Shaping a minibinder against Escherichia coli 2Fe-2S ferredoxin

The binder covered a broad surface of the Escherichia coli 2Fe-2S ferredoxin, running across strands, loops and short helices. This surface was rich in acidic side chains, with leucines, valines, prolines and a phenylalanine among them.

Target sequence: PKIVILPHQDLCPDGAVLEANSGETILDAALRNGIEIEHACEKSCACTTCHCIVREGFDSLPESSEQEDDMLDKAWGLEPESRLSCQARVTDEDLVVEIPRYTINHAREH

The starting design, a 69-residue minibinder with three helices, could not be placed reliably on the target.

Starting sequence: PPPLSEEERKEEFRRERRAARNPGPAAKRLRLALPDERFERMAAEYRTNEELIREVYRILLERLERVDQ

Predicted complex (target, then binder):
């Protein structure tokens, strides 16, 4: 299936269209295509630097674990369709994904 | 409005996530049929990537057609 990455000024200013394999994480597909989503905890579900928002296709992804949900609670810009890209495995439906501009170190901003 | 506690925020978020996983067909159809402000803003600001915008709309239309089934 395809993953459309919406434009992100630092990672892919013009956006990108990626081809992903079923069962591949969103993070792995992005990295394979040169879109270097941050993953400070090395995909261990222990940080929020790989946070992304699945604008289309969220309901097609395997359900997030409680560990992922607990970690997402700390993410900047959290939305109901937020996932950690290192945990979200692509199935057979196309996705539209937004990468937030800011990460966890902005959680203290008011 | 009063600030939510951490537990109240987690519960609200989990509730919203469950709703996002199981949208009713009418609600999903309405969302897919309306212009998305993100995409409209992107088109206005990043006119040089019309192919990306077209691909996003293709995905939206295909998903809208599947909702009818």

All structures and binding effects here were computed, and none was tested by experiment. Each trial applied one or more swaps to the running best binder.

In trial 1, Tyr46Phe with Leu52Val appeared to improve predicted binding slightly. The binder now took a definite position, with Val52 in helix 3 against target Val4, Gly15 and Ala16, a patch suited to a small nonpolar side chain. Binder Phe46 made no lasting contact. Both swaps were kept, though neither could be credited alone.

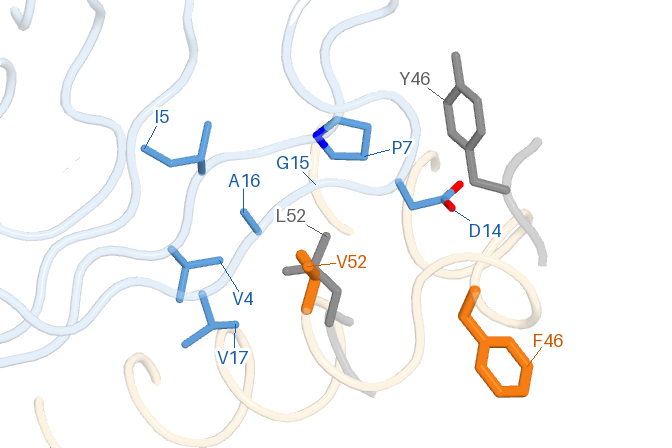
Leu52Val and Tyr46Phe near target Val4, Pro7, Gly15 and Ala16, with old side chains gray, new ones orange and target residues blue. Only one of the repeated predictions is pictured each time, with dashes for its possible hydrogen bonds; the discussion ignores those that don't recur across predictions.

For trial 2, Glu12Trp with Phe13Leu, the model gave roughly unaltered binding. In helix 1, binder Glu12 had been free of the target, while Phe13 had rested on target Leu78, Glu79 and Pro80. The variant's placement was too uncertain to compare contacts, and the running best stood.

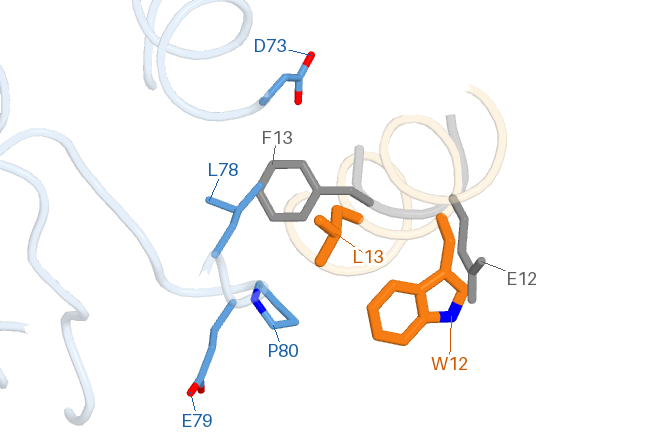
Phe13Leu and Glu12Trp near target Asp73, Leu78, Glu79 and Pro80.

Trial 3 brought Arg14Trp and Arg63His. They hurt predicted binding and were dropped. Binder Arg14 had formed salt bridges with target Asp70 and Asp73, and binder Arg63 with target Glu56, Asp59 and Glu93. The variant had no dependable placement, plausibly because neither replacement offered a full positive charge to these acidic clusters.

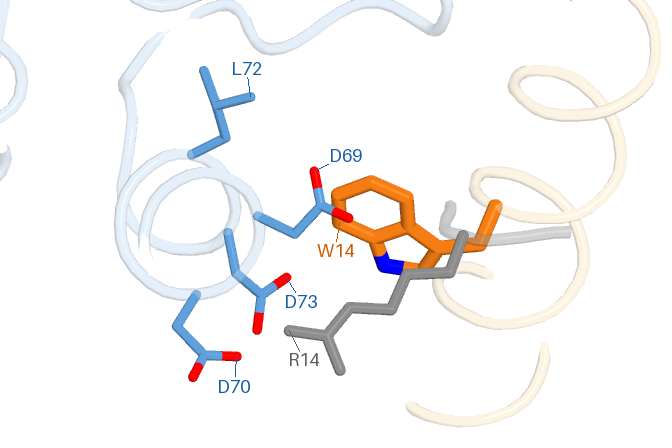
Arg14Trp near target Asp69, Asp70, Leu72 and Asp73.

Under Glu12Trp, Glu16Ala, Arg31His and Pro35Leu in trial 4, computed affinity rose sharply. In helix 2, Leu35 reached target Arg55, whereas the proline had lacked a partner. Binder His31 replaced a salt bridge to target Glu56 with hydrogen bonds to that residue and the Arg55 backbone. Binder Ala16 stayed against target Pro80, and position 12 still made no consistent contact.

Elsewhere, binder Lys28 and Arg38 gained salt bridges to target Glu56 and Glu98, respectively. Shedding two glutamates may have suited the acidic surface, but no swap was isolated. All four were carried forward.

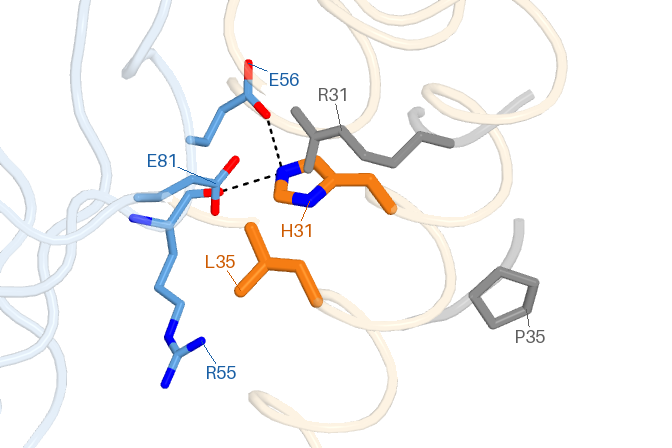
Arg31His and Pro35Leu near target Arg55, Glu56 and Glu81.

Trial 5, Asn49Glu, was predicted to be about level with the running best and was not adopted. This binder loop residue kept its backbone-to-backbone hydrogen bond with target Asp14 but put a negative charge beside it. New salt bridges from binder Arg9 and Lys10 may have offset the repulsion.

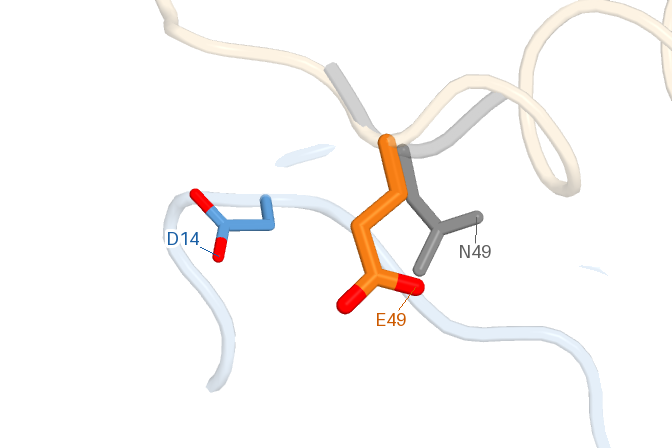
Asn49Glu beside target Asp14.

In trial 6, Asn49Tyr appeared to impair modelled binding severely and was rejected. The asparagine had lain against target Asp14, but with tyrosine the binder could no longer be positioned with confidence. Since glutamate had been tolerated, the bulk of the ring was a plausible cause.

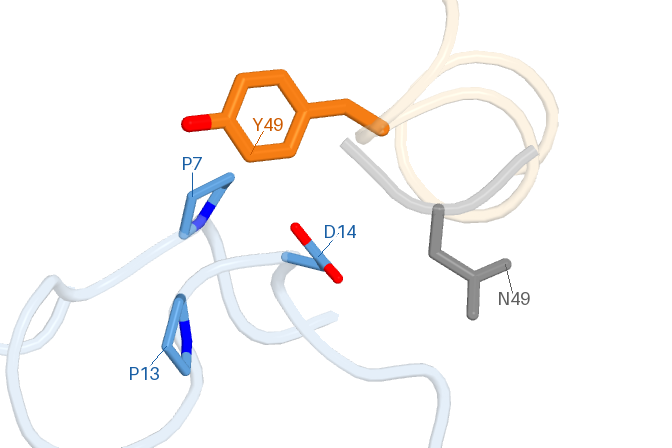
Asn49Tyr near target Pro7, Pro13 and Asp14.

For trial 7, Glu6Pro, Arg17His and Asn49Ser, the model gave slightly improved binding, and all three were kept. Binder His17 gave up arginine's salt bridge to target Asp69, stayed against target Phe58, and hydrogen-bonded to target Ser64 and the Pro80 backbone. Binder Ser49 preserved the backbone bond to target Asp14, while Pro6 had no partner. Binder Arg9 also gained hydrogen bonds to the backbone of target Asp73 and Ala75, so the gain had several possible sources.

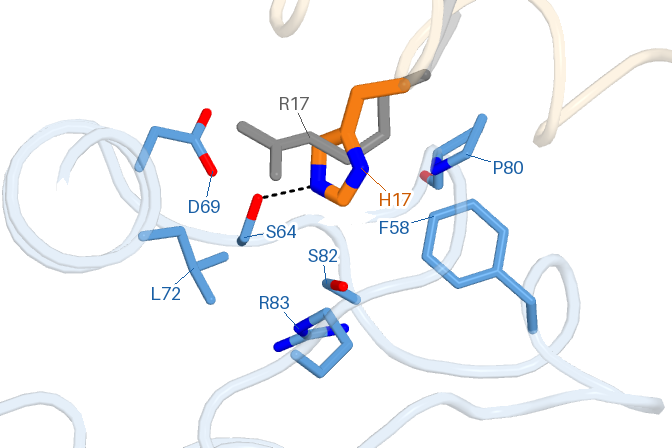
Arg17His near target Phe58, Ser64, Asp69 and Pro80.

Trial 8 combined Arg21His, Lys28Glu and Arg63Tyr. They badly hurt predicted binding, left the placement unresolved and were discarded. Binder Arg21 had leaned on target Phe58 and Glu63. Binder Lys28 and Arg63 had both paired with target Glu56, and Arg63 with Glu93 too. Removing three positive charges and adding a negative one probably clashed with this acidic region.

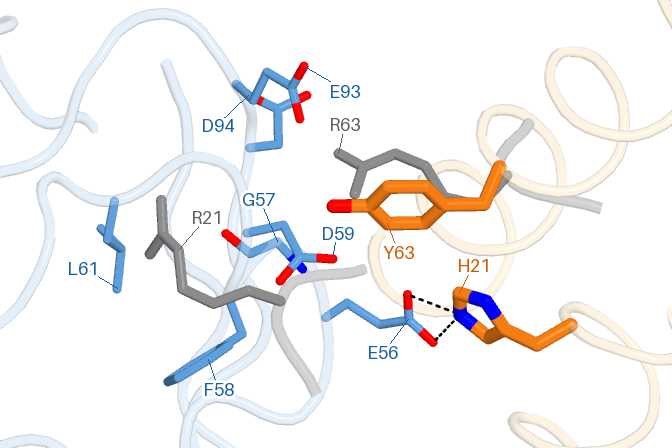
Arg63Tyr and Arg21His near target Glu56, Phe58, Glu93 and Asp94.

Under Leu30Ala and Glu65Arg in trial 9, predicted affinity edged upward, and both were retained. Neither position engaged the target steadily before or after, and binder His31 lost its hydrogen bond to target Glu56. The contacts did not explain the gain, though a more positive overall charge might have contributed.

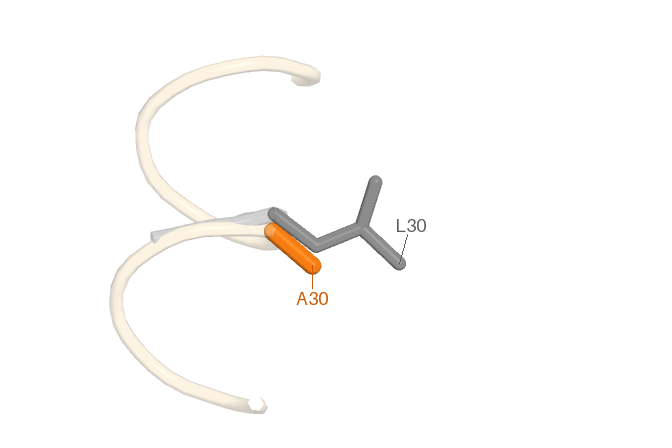
Leu30Ala, with no target residue near enough to be drawn.

Trial 10, with Trp12Arg, Phe13Leu, Ala20Leu and Lys28His, was predicted to bind far more loosely than the running best. Binder Trp12 had by now settled on target Leu78, Glu79 and Pro80, and arginine lost these contacts. Binder Leu13 kept target Leu72 but traded Leu78 for Asp69. Binder Leu20 extended beyond target Phe58 to Pro80 and Glu81, and binder His28 made a hydrogen bond to target Glu56 in place of a salt bridge. The set was dropped, with no single cause identifiable.

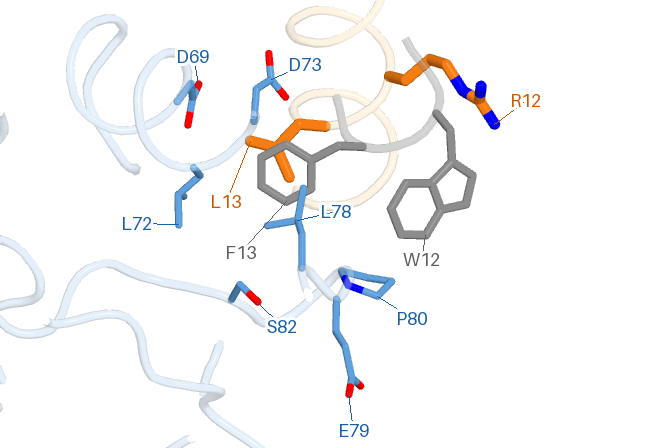
Phe13Leu and Trp12Arg near target Leu72, Leu78, Glu79 and Pro80.

In trial 11, Phe13Leu with Thr48Pro appeared to impair computed binding, and the pair was set aside. Binder Leu13 still touched target Leu72 and Leu78 and added Asp69, while binder Arg9 lost its hold on Leu78. In the binder's loop, Pro48 met target Pro7 as threonine had.

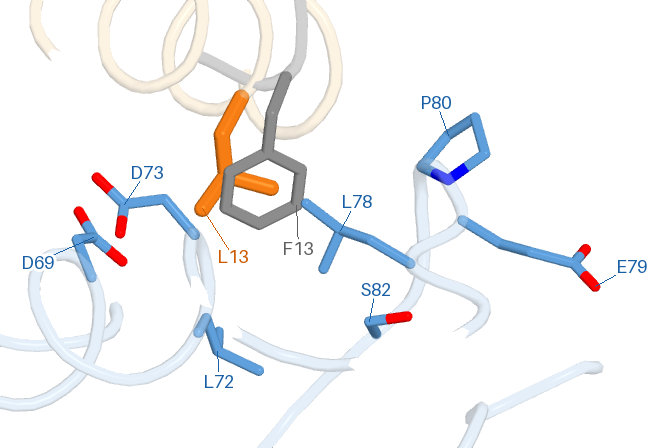
Phe13Leu near target Asp69, Leu72 and Leu78.

For trial 12, Thr48Pro alone, the model gave slightly improved binding, and the swap was kept. Contact with target Pro7 persisted, so proline may have helped by stiffening the loop. This result also pointed to Phe13Leu as the liability in trial 11. A flat aromatic ring perhaps fitted the target's leucines better than a branched side chain.

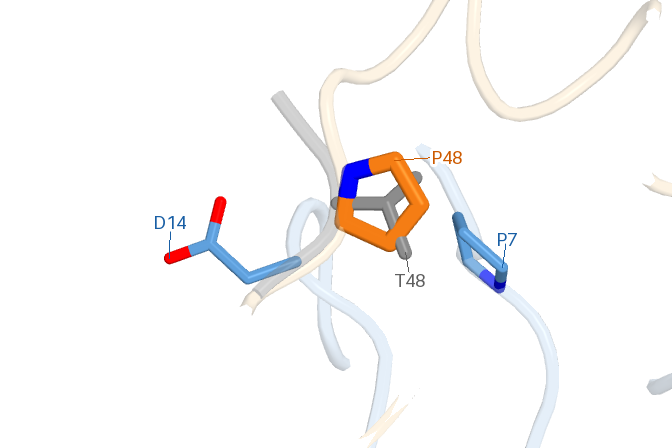
Thr48Pro near target Pro7 and Asp14.

Trial 13 paired Phe13Leu with Ala43Gln. This hurt predicted binding and was not retained. Binder position 43 stayed clear of the target with either residue. Binder Leu13 again added target Asp69 to Leu72 and Leu78, and binder Arg9 again left Leu78, echoing trial 11.

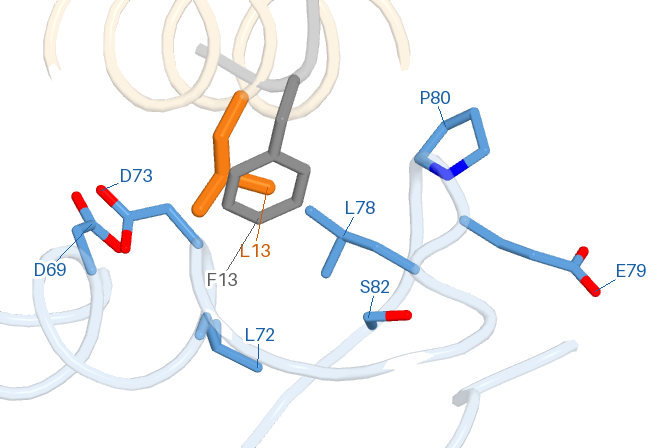
Phe13Leu among target Asp69, Leu72, Asp73 and Leu78.

Under Arg21Phe and Arg58Glu in trial 14, modelled affinity fell steeply, and both were rejected. Binder Phe21 touched target Asp59 instead of Phe58 and Glu63. Binder Arg58 had formed a salt bridge with target Asp94, despite lying near target Lys2, whereas glutamate found no partner. Loss of positive charge was again a likely factor.

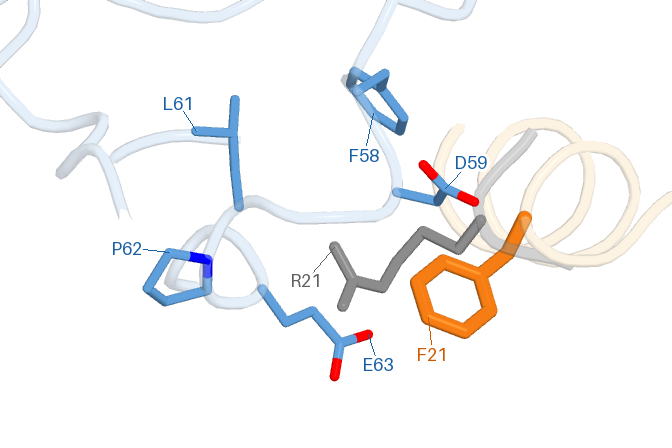
Arg21Phe near target Phe58, Asp59 and Glu63.

Trial 15, Phe39Met, was predicted to bind more loosely than the running best, so phenylalanine stayed. Its ring in helix 2 had sat against target Leu6, which methionine only grazed. Binder Leu35 also lost contact with target Arg55. A flexible nonpolar chain seemed a poor substitute for the broad, rigid ring.

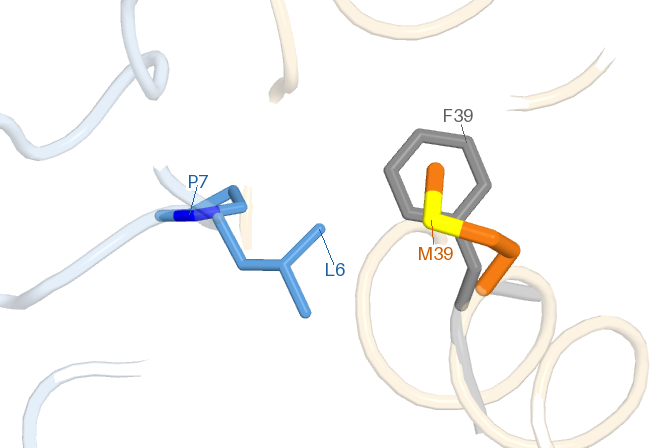
Phe39Met near target Leu6 and Pro7.

In trial 16, Phe13Leu with Pro23Met appeared to impair predicted binding, and neither was kept. Binder loop position 23 merely brushed the target, at Asp59 before and Glu81 after. Binder Leu13 made the same contacts as in trial 13, while binder Arg9 lost target Leu78 and its hydrogen bonds to the Asp73 and Ala75 backbone.

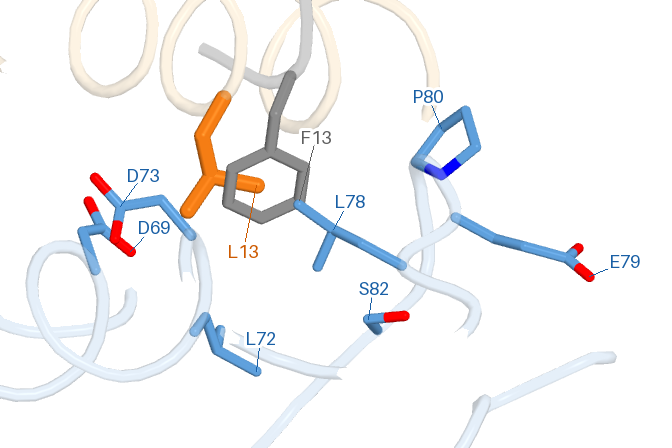
Phe13Leu near target Asp69, Leu72, Asp73 and Leu78.

For trial 17, Phe13Met with Arg21Ile, the model gave impaired binding, and the running best stood. Binder Met13 left target Leu72 and lay along Leu78, Glu79 and Pro80. Binder Ile21 lost target Glu63 and only skimmed Phe58 and Asp59, perhaps lacking arginine's reach. Either swap could have been responsible.

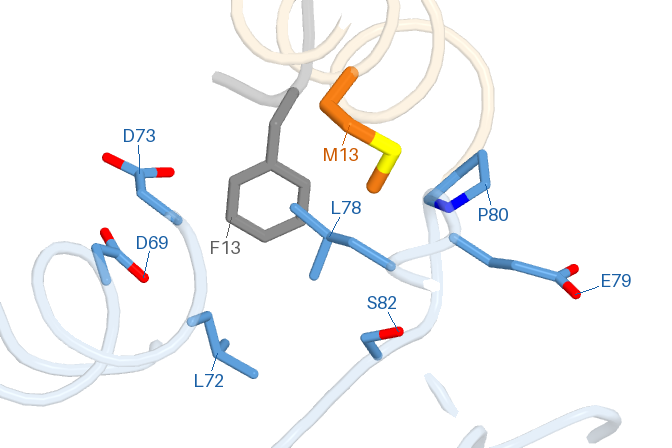
Phe13Met near target Leu72, Leu78, Glu79 and Pro80.

Trial 18 tested Ala20Leu alone. It greatly hurt predicted binding and was dropped. Alanine had fitted against target Phe58 and Glu81. Leucine added target Pro80, but binder Arg21 lost Phe58, and binder Arg14 and Arg38 lost salt bridges to target Glu66 and Glu98. The larger side chain probably wedged the binder out of position, and may have done so in trial 10 too.

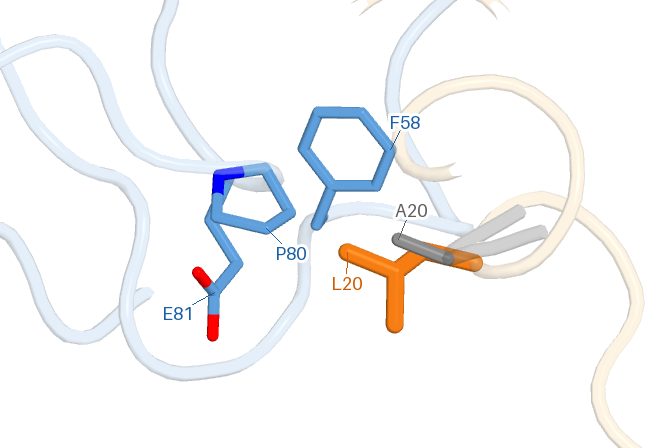
Ala20Leu near target Phe58, Pro80 and Glu81.

The overall best was the design from trial 12, which had a confidently modelled interface and far better predicted binding than the start. It carried Glu6Pro, Glu12Trp, Glu16Ala, Arg17His, Leu30Ala, Arg31His, Pro35Leu, Tyr46Phe, Thr48Pro, Asn49Ser, Leu52Val and Glu65Arg.

Final sequence: PPPLSPEERKEWFRRAHRAARNPGPAAKRAHLALLDERFERMAAEFRPSEEVIREVYRILLERLRRVDQ

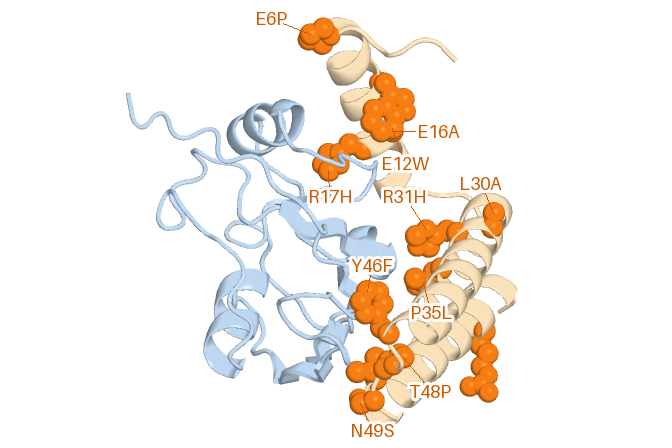
The whole final complex, with the target pale blue, the binder pale orange and side chains that differ from the start as orange spheres.

The predictions favored phenylalanine at binder position 13, against target Leu72 and Leu78, and at position 39, against target Leu6. They favored a small residue at 20, beside target Phe58, and proline at 48, followed by a modest side chain whose backbone bonded to target Asp14. With support only from grouped swaps, they also favored nonpolar contacts from binder Trp12, Ala16, Leu35 and Val52, and hydrogen bonds from binder His17 and His31.

Around these contacts, the predictions favored long, positive side chains at binder positions 14, 21, 28, 58 and 63, facing the target's acidic residues, although these too were only changed in combination. The changes to avoid, by the same predictions, were removing or reversing those charges, replacing the rings at 13 and 39 with leaner side chains, adding bulk at 20, and placing a large ring at 49.